Biochemist: The target is plastocyanin from Collimonas.

Target sequence: MPGLPCRVGWRRRCIASALLLCACAGTMPEAGAGTQPVSHAIIIDGMKFSPEAIEVNAGDTVVWTNKDAFPHTVTAGNHSFDSKEIGSGRSWKFKATVKGVFPYICSFHPTMKGKLVVR

Starting minibinder: SRERRRIKRKSERLLRRFAAGMSILDAHREFMRLIRELRRLIRETEDPEERRRAKELLYDFDLNFIEIYYERNAQQ

Structure prediction before any mutation:
């Protein structure tokens, strides 16, 4: 499976025509570019955010999934984000673009606290 | 205040009905209605001591609701 044959064998077939195209192919710019945004999961269960505190890099995504039988919110104290109601079994996805420390709560249940750190 | 005591009585009734088997979704819907009333009272009350008591009622109501939720789930 590895040597997924691919591809290279293809090259030996038509070398003749390749001369004009190869001129441009050398764009290897994406050296090291294969970075994908990281997605982080937070579970809302038992009136708790798990993990309660998380550190992510700017550009990452955070997904809260509500496993309680009633709705919750993810509401930052400084209003940077507010999921509004996340129903039972539903998720809320947030792209963390601004660096900082963001304490948040469920606005329905003031004893539920979490913290998002964006580096 | 009379408003805070009225909300307190309503919350106690809800907690008893929830403990006695009221559906979780119905109980939470009424919980949210009372929380909104209590938050309005906290916003509108000018007396700092009355505001403090209303905040304490809100926290106690939330904790008691959570406790009943846990107790019902622990019996499964």
């Amino acid at each position: 499976m590895p040597g997924l044959p691919c591809r290279v064998g293809w090259r030996r077939r038509c070398i003749a025509s390749a001369l004009l195209l190869c001129a441009c192919a050398g764009t290897m710019p994406e050296a090291g570019a294969g970075t994908q945004p990281v997605s982080h999961a937070i579970i809302i269960d038992g009136m708790k955010f798990s993990p309660e505190a998380i550190e992510v890099n700017a550009g990452d995504t955070v997904v809260w999934t509500n496993k309680d039988a009633f709705p919750h919110t993810v509401t930052a104290g400084n209003h940077s984000f507010d999921s509004k109601e996340i129903g039972s079994g539903r998720s809320w996805k947030f792209k963390a673009t601004v660096k900082g420390v963001f304490p948040y709560i469920c606005s329905f249940h003031p004893t539920m606290k979490g913290k998002l750190v964006v580096r | 205040s009379r408003e805070r005591r009225r909300i307190k009585r309503k919350s106690e009734r809800l907690l008893r009905r929830f403990a006695a088997g009221m559906s979780i979704l119905d109980a939470h819907r009424e919980f949210m209605r009372l929380i909104r009333e209590l938050r309005r009272l906290i916003r509108e009350t000018e007396d700092p001591e009355e505001r403090r008591r209303a905040k304490e009622l809100l926290y106690d109501f939330d904790l008691n609701f959570i406790e009943i939720y846990y107790e019902r789930n622990a019996q499964q």

Structural biologist: The structures and binding effects here are model predictions, so experiments might show something different.

Biochemist: Does changing the binder's Phe31 to Asn and Asp62 to Asn damage binding?

Structural biologist: It does; predicted binding suffers, and the starting design remains the baseline. There, Phe31 rests against the target's His109, while Asp62 hydrogen bonds to target His109 and Thr111. The variant cannot be placed reliably, and either the lost ring or the lost charge could be responsible.

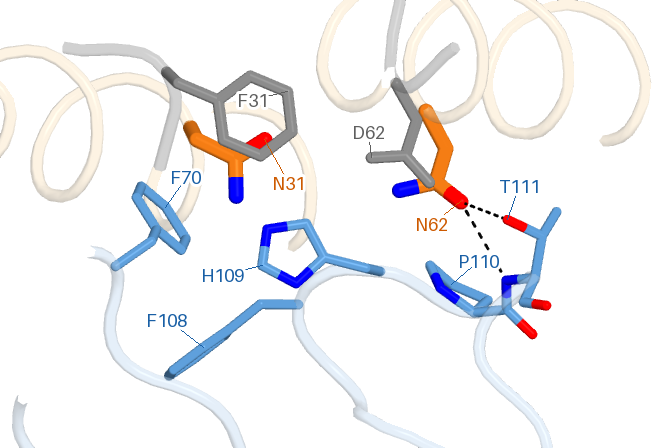
Phe31 to Asn and Asp62 to Asn, with old side chains gray, new ones orange, and target residues, including His109 and Thr111, blue. Dashes in these pictures mark polar contacts in a single prediction; a bond that most other predictions lack is treated as absent in the text.

Biochemist: Does Asn73 to Lys favour or disfavour binding?

Structural biologist: It favours predicted binding and joins the baseline. Asn73, in helix 3, has no steady partner. The longer, positive lysine forms a salt bridge with target Asp45 and lies against Gly46, which probably explains the gain. Binder Tyr69 also gains contact with target Asp68.

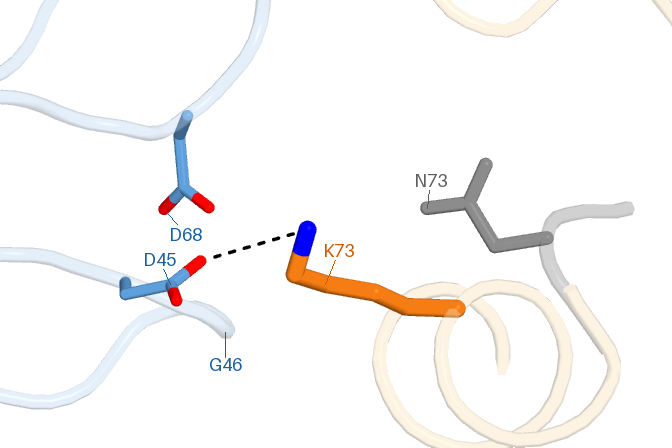
Asn73 to Lys, with target Asp45, Gly46 and Asp68.

Biochemist: Does Asp62 to Thr with Tyr69 to Gly raise, lower or preserve binding?

Structural biologist: It lowers predicted binding sharply, with no dependable pose. Threonine lacks the carboxylate that bonds to target His109 and Thr111. Glycine removes a side chain that covers target Gly46, Met47 and Phe70 and hydrogen bonds to Asp68. Either loss could matter, and the baseline stands.

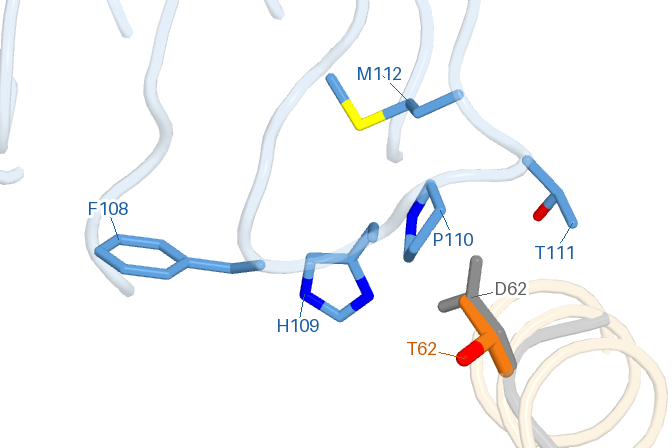
Asp62 to Thr, laid onto the baseline pose near target His109, Pro110 and Thr111.

Biochemist: Is Phe31 to Met damaging on its own?

Structural biologist: It is; modelled binding weakens, so the baseline keeps phenylalanine. In these surroundings, a flexible chain may be a poor replacement for the helix 2 ring against target His109, though the variant's placement is too uncertain to tell.

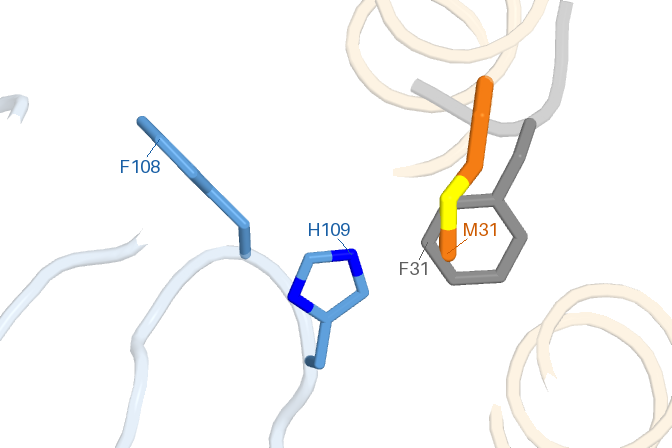
Phe31 to Met, with target Phe108 and His109.

Biochemist: Is binding favoured or disfavoured by Leu25 to Pro with Asp62 to Leu?

Structural biologist: Strongly disfavoured in the prediction, and neither is kept. Leu25 only grazes target Ala69, but proline could distort helix 2. Leucine at 62 cannot make aspartate's hydrogen bonds to target His109 and Thr111. Without a reliable pose, both explanations are tentative.

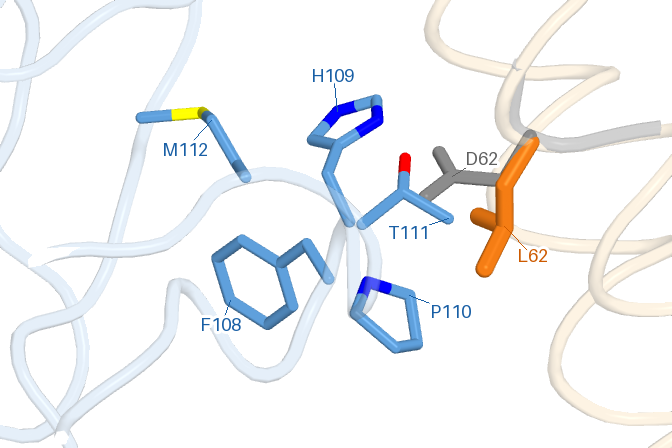
Asp62 to Leu, overlaid on the baseline pose beside target His109, Pro110 and Thr111.

Biochemist: Does Leu63 to Ser harm binding?

Structural biologist: It doesn't; predicted binding is stable. Leucine sits against target Thr111, which serine only brushes, and binder Leu58 loses contact with target Pro110. That packing seems to contribute little. With no gain, the baseline stays.

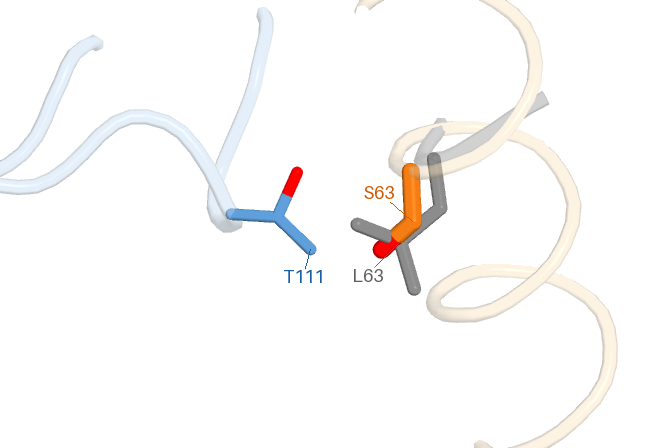
Leu63 to Ser, with target Thr111.

Biochemist: Does Arg39 to Lys help or hinder?

Structural biologist: It does neither in the model, so arginine stays. Both side chains reach from helix 2 to hydrogen bond with the backbone of target Ser107, suggesting that either long, positive donor serves.

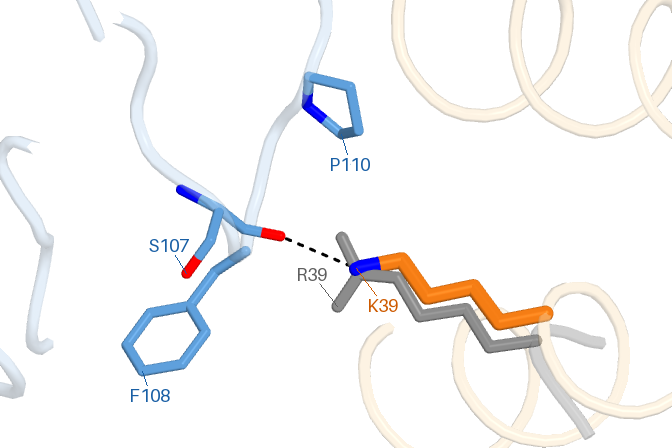
Arg39 to Lys, with target Ser107, Phe108 and Pro110.

Biochemist: Which way does binding move with Phe31 to Gln and Tyr69 to Arg?

Structural biologist: It is predicted to fall steeply, and both are dropped. The variant gives up the rings that meet target His109 and the patch around Met47 and Phe70, and has no clear bound position. Arginine may suit that greasy patch poorly, but its effect isn't isolated.

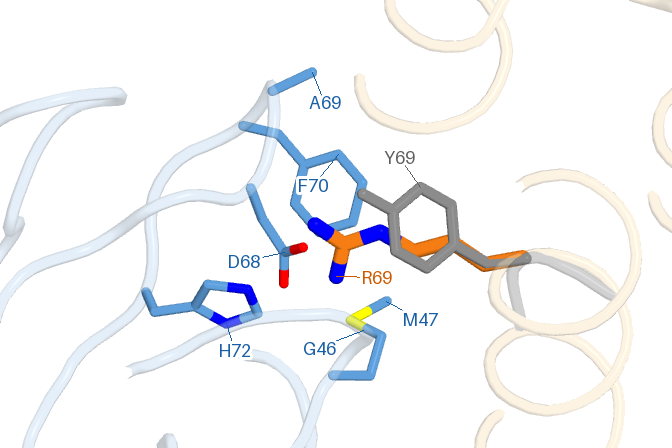
Tyr69 to Arg, laid onto the baseline pose near target Met47, Asp68 and Phe70.

Biochemist: Does Ile66 to Val damage binding?

Structural biologist: It does; computed binding suffers, and the baseline is unchanged. Ile66, in helix 3, leans on target Met47. Valine is just one carbon smaller, and with no trustworthy pose, the contacts don't explain the loss.

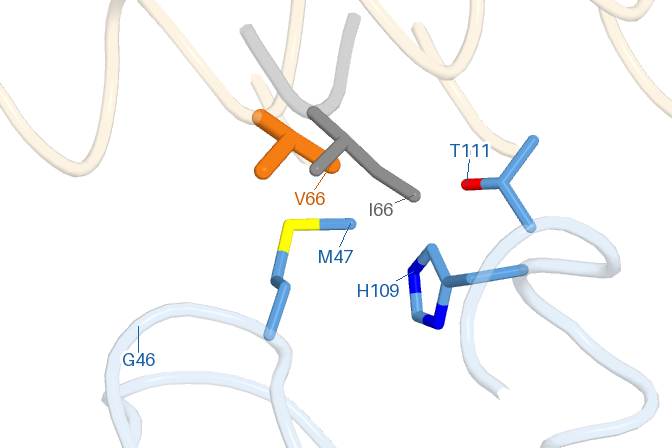
Ile66 to Val, with target Met47, His109 and Thr111.

Biochemist: Does Tyr70 to Arg work for or against binding?

Structural biologist: For it, by prediction, and Arg70 enters the baseline. Tyrosine only skims target Gly46, whereas arginine hydrogen bonds to the backbone of Gly46 and Met47. Its guanidinium group plausibly suits the carbonyls of that loop.

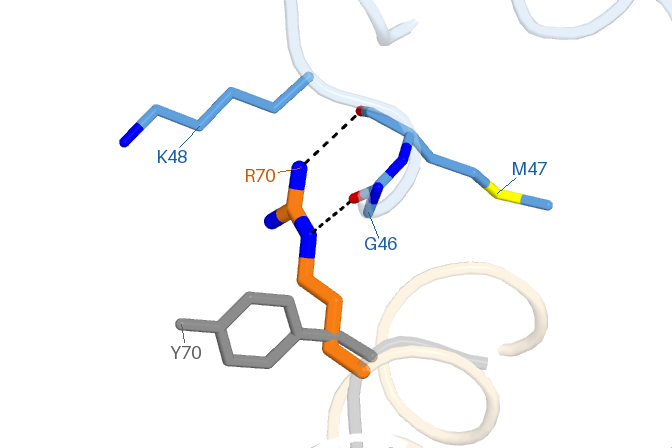
Tyr70 to Arg, with target Gly46, Met47 and Lys48.

Biochemist: Does Leu58 to Met raise, lower or preserve binding?

Structural biologist: It preserves predicted binding and isn't carried forward. Methionine touches target Pro110 more lightly than leucine does, while binder Asp62 gains contact with that proline, so the small shifts may offset each other.

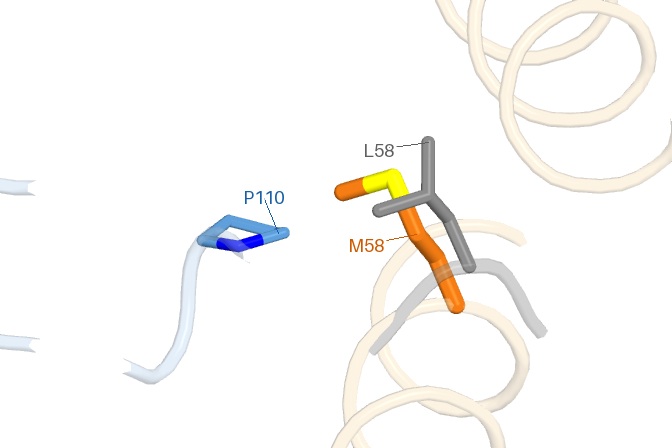
Leu58 to Met, with target Pro110.

Biochemist: Is there any harm in Tyr69 to Leu with Lys73 to Ser?

Structural biologist: There is; expected binding weakens, and neither is kept. Leucine still meets target Gly46, Met47 and Phe70 but loses Asp68, hydrogen bond included. Serine gives up the salt bridge to target Asp45. Nonpolar contact alone apparently cannot replace these polar links.

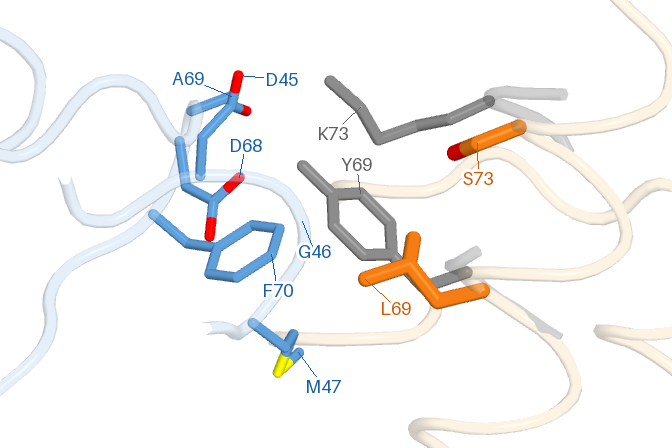
Tyr69 to Leu and Lys73 to Ser, with target Asp45, Met47, Asp68 and Phe70.

Biochemist: Does His28 to Trp with Arg39 to Lys favour or disfavour binding?

Structural biologist: It disfavours modelled binding, so the baseline holds. Tryptophan, on helix 2, lies against target Phe70 and Pro71 but loses histidine's hydrogen bond to His109, and binder Leu25 leaves target Ala69. Lys39 still bonds to target Ser107 and is neutral alone, which points to tryptophan as the cause.

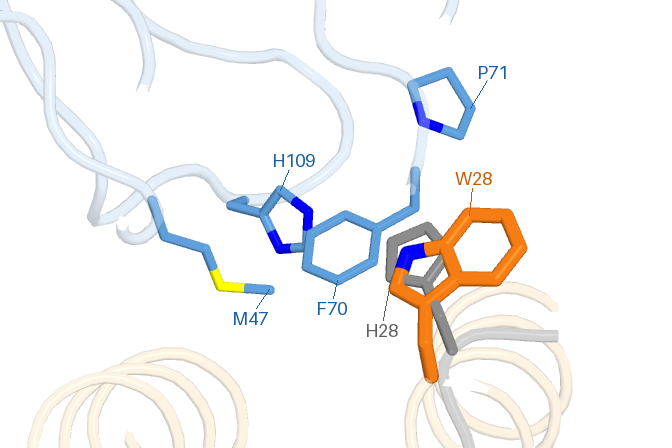
His28 to Trp, with target Phe70, Pro71 and His109.

Biochemist: Does binding rise, fall or hold with Tyr69 to Val and Arg70 to Leu?

Structural biologist: It falls in the prediction, and both are set aside. Valine keeps target Met47 and Phe70 but loses Gly46 and Asp68. Leucine meets target Gly46 without arginine's backbone hydrogen bonds, and binder Phe65 loses target Met47. The missing hydrogen bonds are a likely cost.

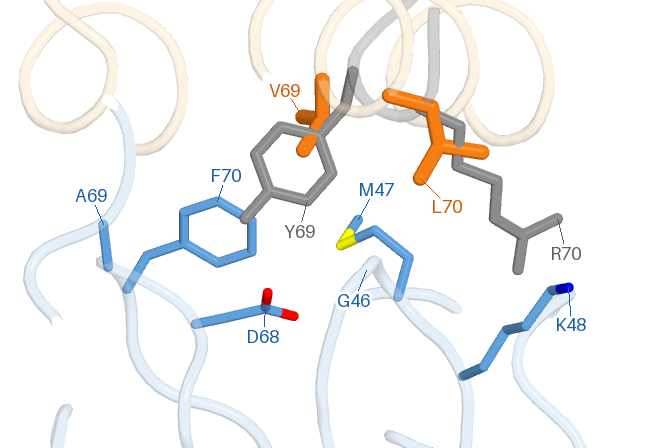
Tyr69 to Val and Arg70 to Leu, with target Gly46, Met47, Asp68 and Phe70.

Biochemist: Does Ile35 to Met with Ile66 to Thr damage binding?

Structural biologist: It doesn't; predicted binding improves greatly, and both join the baseline. Ile35, in helix 2, has no steady contact, but the longer methionine reaches target Pro110. Threonine keeps the contact with target Met47, although binder Phe65 loses its own. The new packing may explain the gain, but neither substitution is isolated.

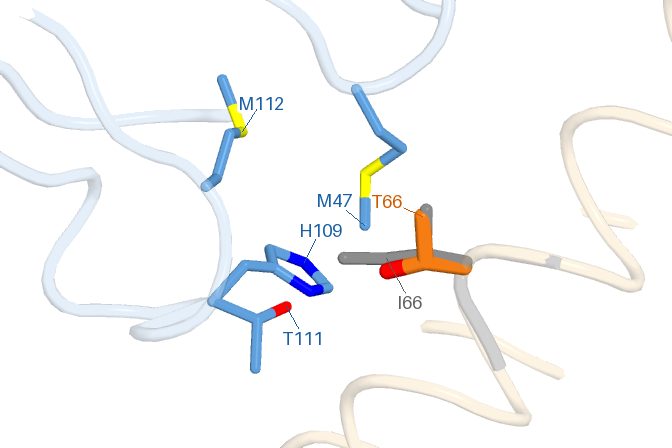
Ile66 to Thr, with target Met47, His109 and Thr111.

Biochemist: Is Met32 to Tyr with Arg70 to Ile favourable or unfavourable?

Structural biologist: Very unfavourable to computed binding, so neither stays. Tyrosine meets target Phe108, as methionine does, while isoleucine scarcely reaches target Gly46 and loses the backbone bonds there and at Met47. Binder Tyr69 also slips off Gly46. Losing that loop probably hurts, though tyrosine's bulk at 32 may contribute.

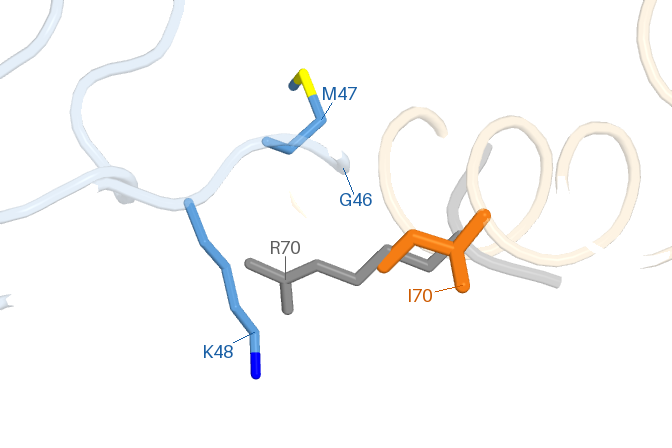
Arg70 to Ile, with target Gly46, Met47 and Lys48.

Biochemist: Does Met32 to Arg with Asp62 to Tyr raise, lower or preserve binding?

Structural biologist: It lowers predicted binding greatly, leaving the baseline as it is. Arginine puts a charge where methionine meets target Phe108, and tyrosine puts a large ring where aspartate bonds to target His109 and Thr111. Either could disrupt the fit, but no reliable pose shows how.

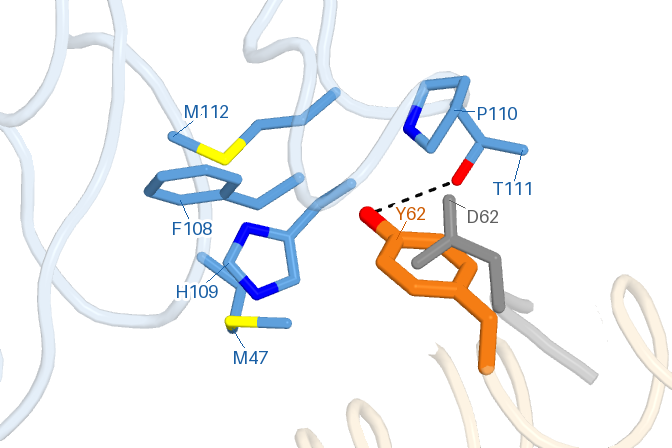
Asp62 to Tyr, overlaid on the baseline pose near target Met47, His109 and Thr111.

Biochemist: Do Phe31 to Ala and Thr66 to Gly together hurt binding?

Structural biologist: They don't; modelled binding improves, and both enter the baseline. Alanine loses target His109, and glycine hardly meets Met47. Elsewhere, binder Arg39 gains a bond to the backbone of target Phe108, and binder Phe65 regains Met47. However, binder Met32 leaves Phe108, and binder Arg70 loses its Met47 bond and nears the like-charged target Lys48. Smaller residues may let the helices settle differently, but these mixed changes don't clearly explain the gain.

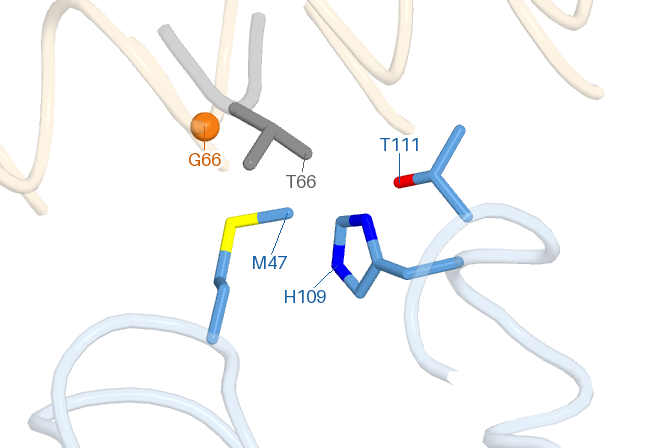
Thr66 to Gly, with target Met47, His109 and Thr111.

Biochemist: Does Met35 to Val favour or disfavour binding?

Structural biologist: It disfavours predicted binding, so methionine stays. Met35 lightly touches target Phe108 and Pro110, while the shorter, branched valine makes no steady contact. Binder Arg39 also loses its bond to Phe108, although binder Met32 returns to that residue. Reach seems useful at 35.

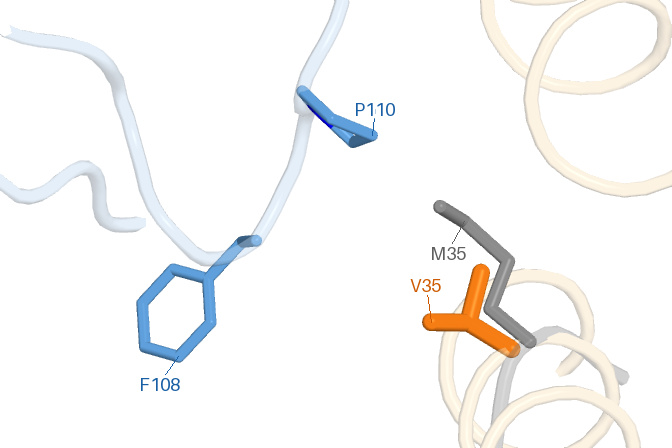
Met35 to Val, with target Phe108 and Pro110.

Biochemist: Which design is best overall?

Structural biologist: The one carrying Phe31 to Ala, Ile35 to Met, Ile66 to Gly, Tyr70 to Arg and Asn73 to Lys. It is predicted to bind far better than the start, with a confidently modelled interface.

Its sequence: SRERRRIKRKSERLLRRFAAGMSILDAHREAMRLMRELRRLIRETEDPEERRRAKELLYDFDLNFGEIYRERKAQQ

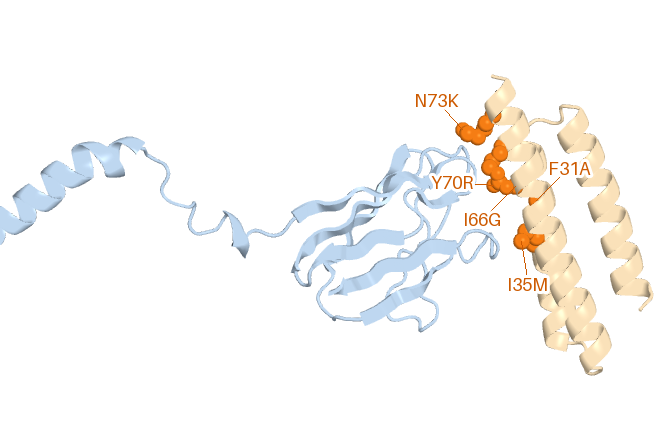
The whole final complex, with the target pale blue, the binder pale orange and side chains that differ from the start as orange spheres.

Biochemist: What does this target want from a binder?

Structural biologist: The predictions favour polar anchors set among nonpolar contacts, mostly on the target's loops. On binder helix 3, that means aspartate at 62 for target His109 and Thr111, tyrosine at 69 to cover target Met47 and Phe70 while bonding to Asp68, arginine at 70 for the backbone at target Gly46, and lysine at 73 for target Asp45.

On binder helix 2, they favour histidine at 28 for target His109, methionine at 35 near target Pro110, and a long donor at 39 for the backbone at target Ser107. Small residues at binder positions 31 and 66 do well as a pair alongside Met35, although Met31 and Val66 each do worse singly in an earlier baseline. Binder positions 58 and 63 tolerate the changes tried.

The predictions argue against nonpolar replacements for Arg70, tryptophan at 28 and valine at 35. Every variant replacing Asp62 or Tyr69 also fares worse, though always with a second substitution, so keeping both is the safer choice.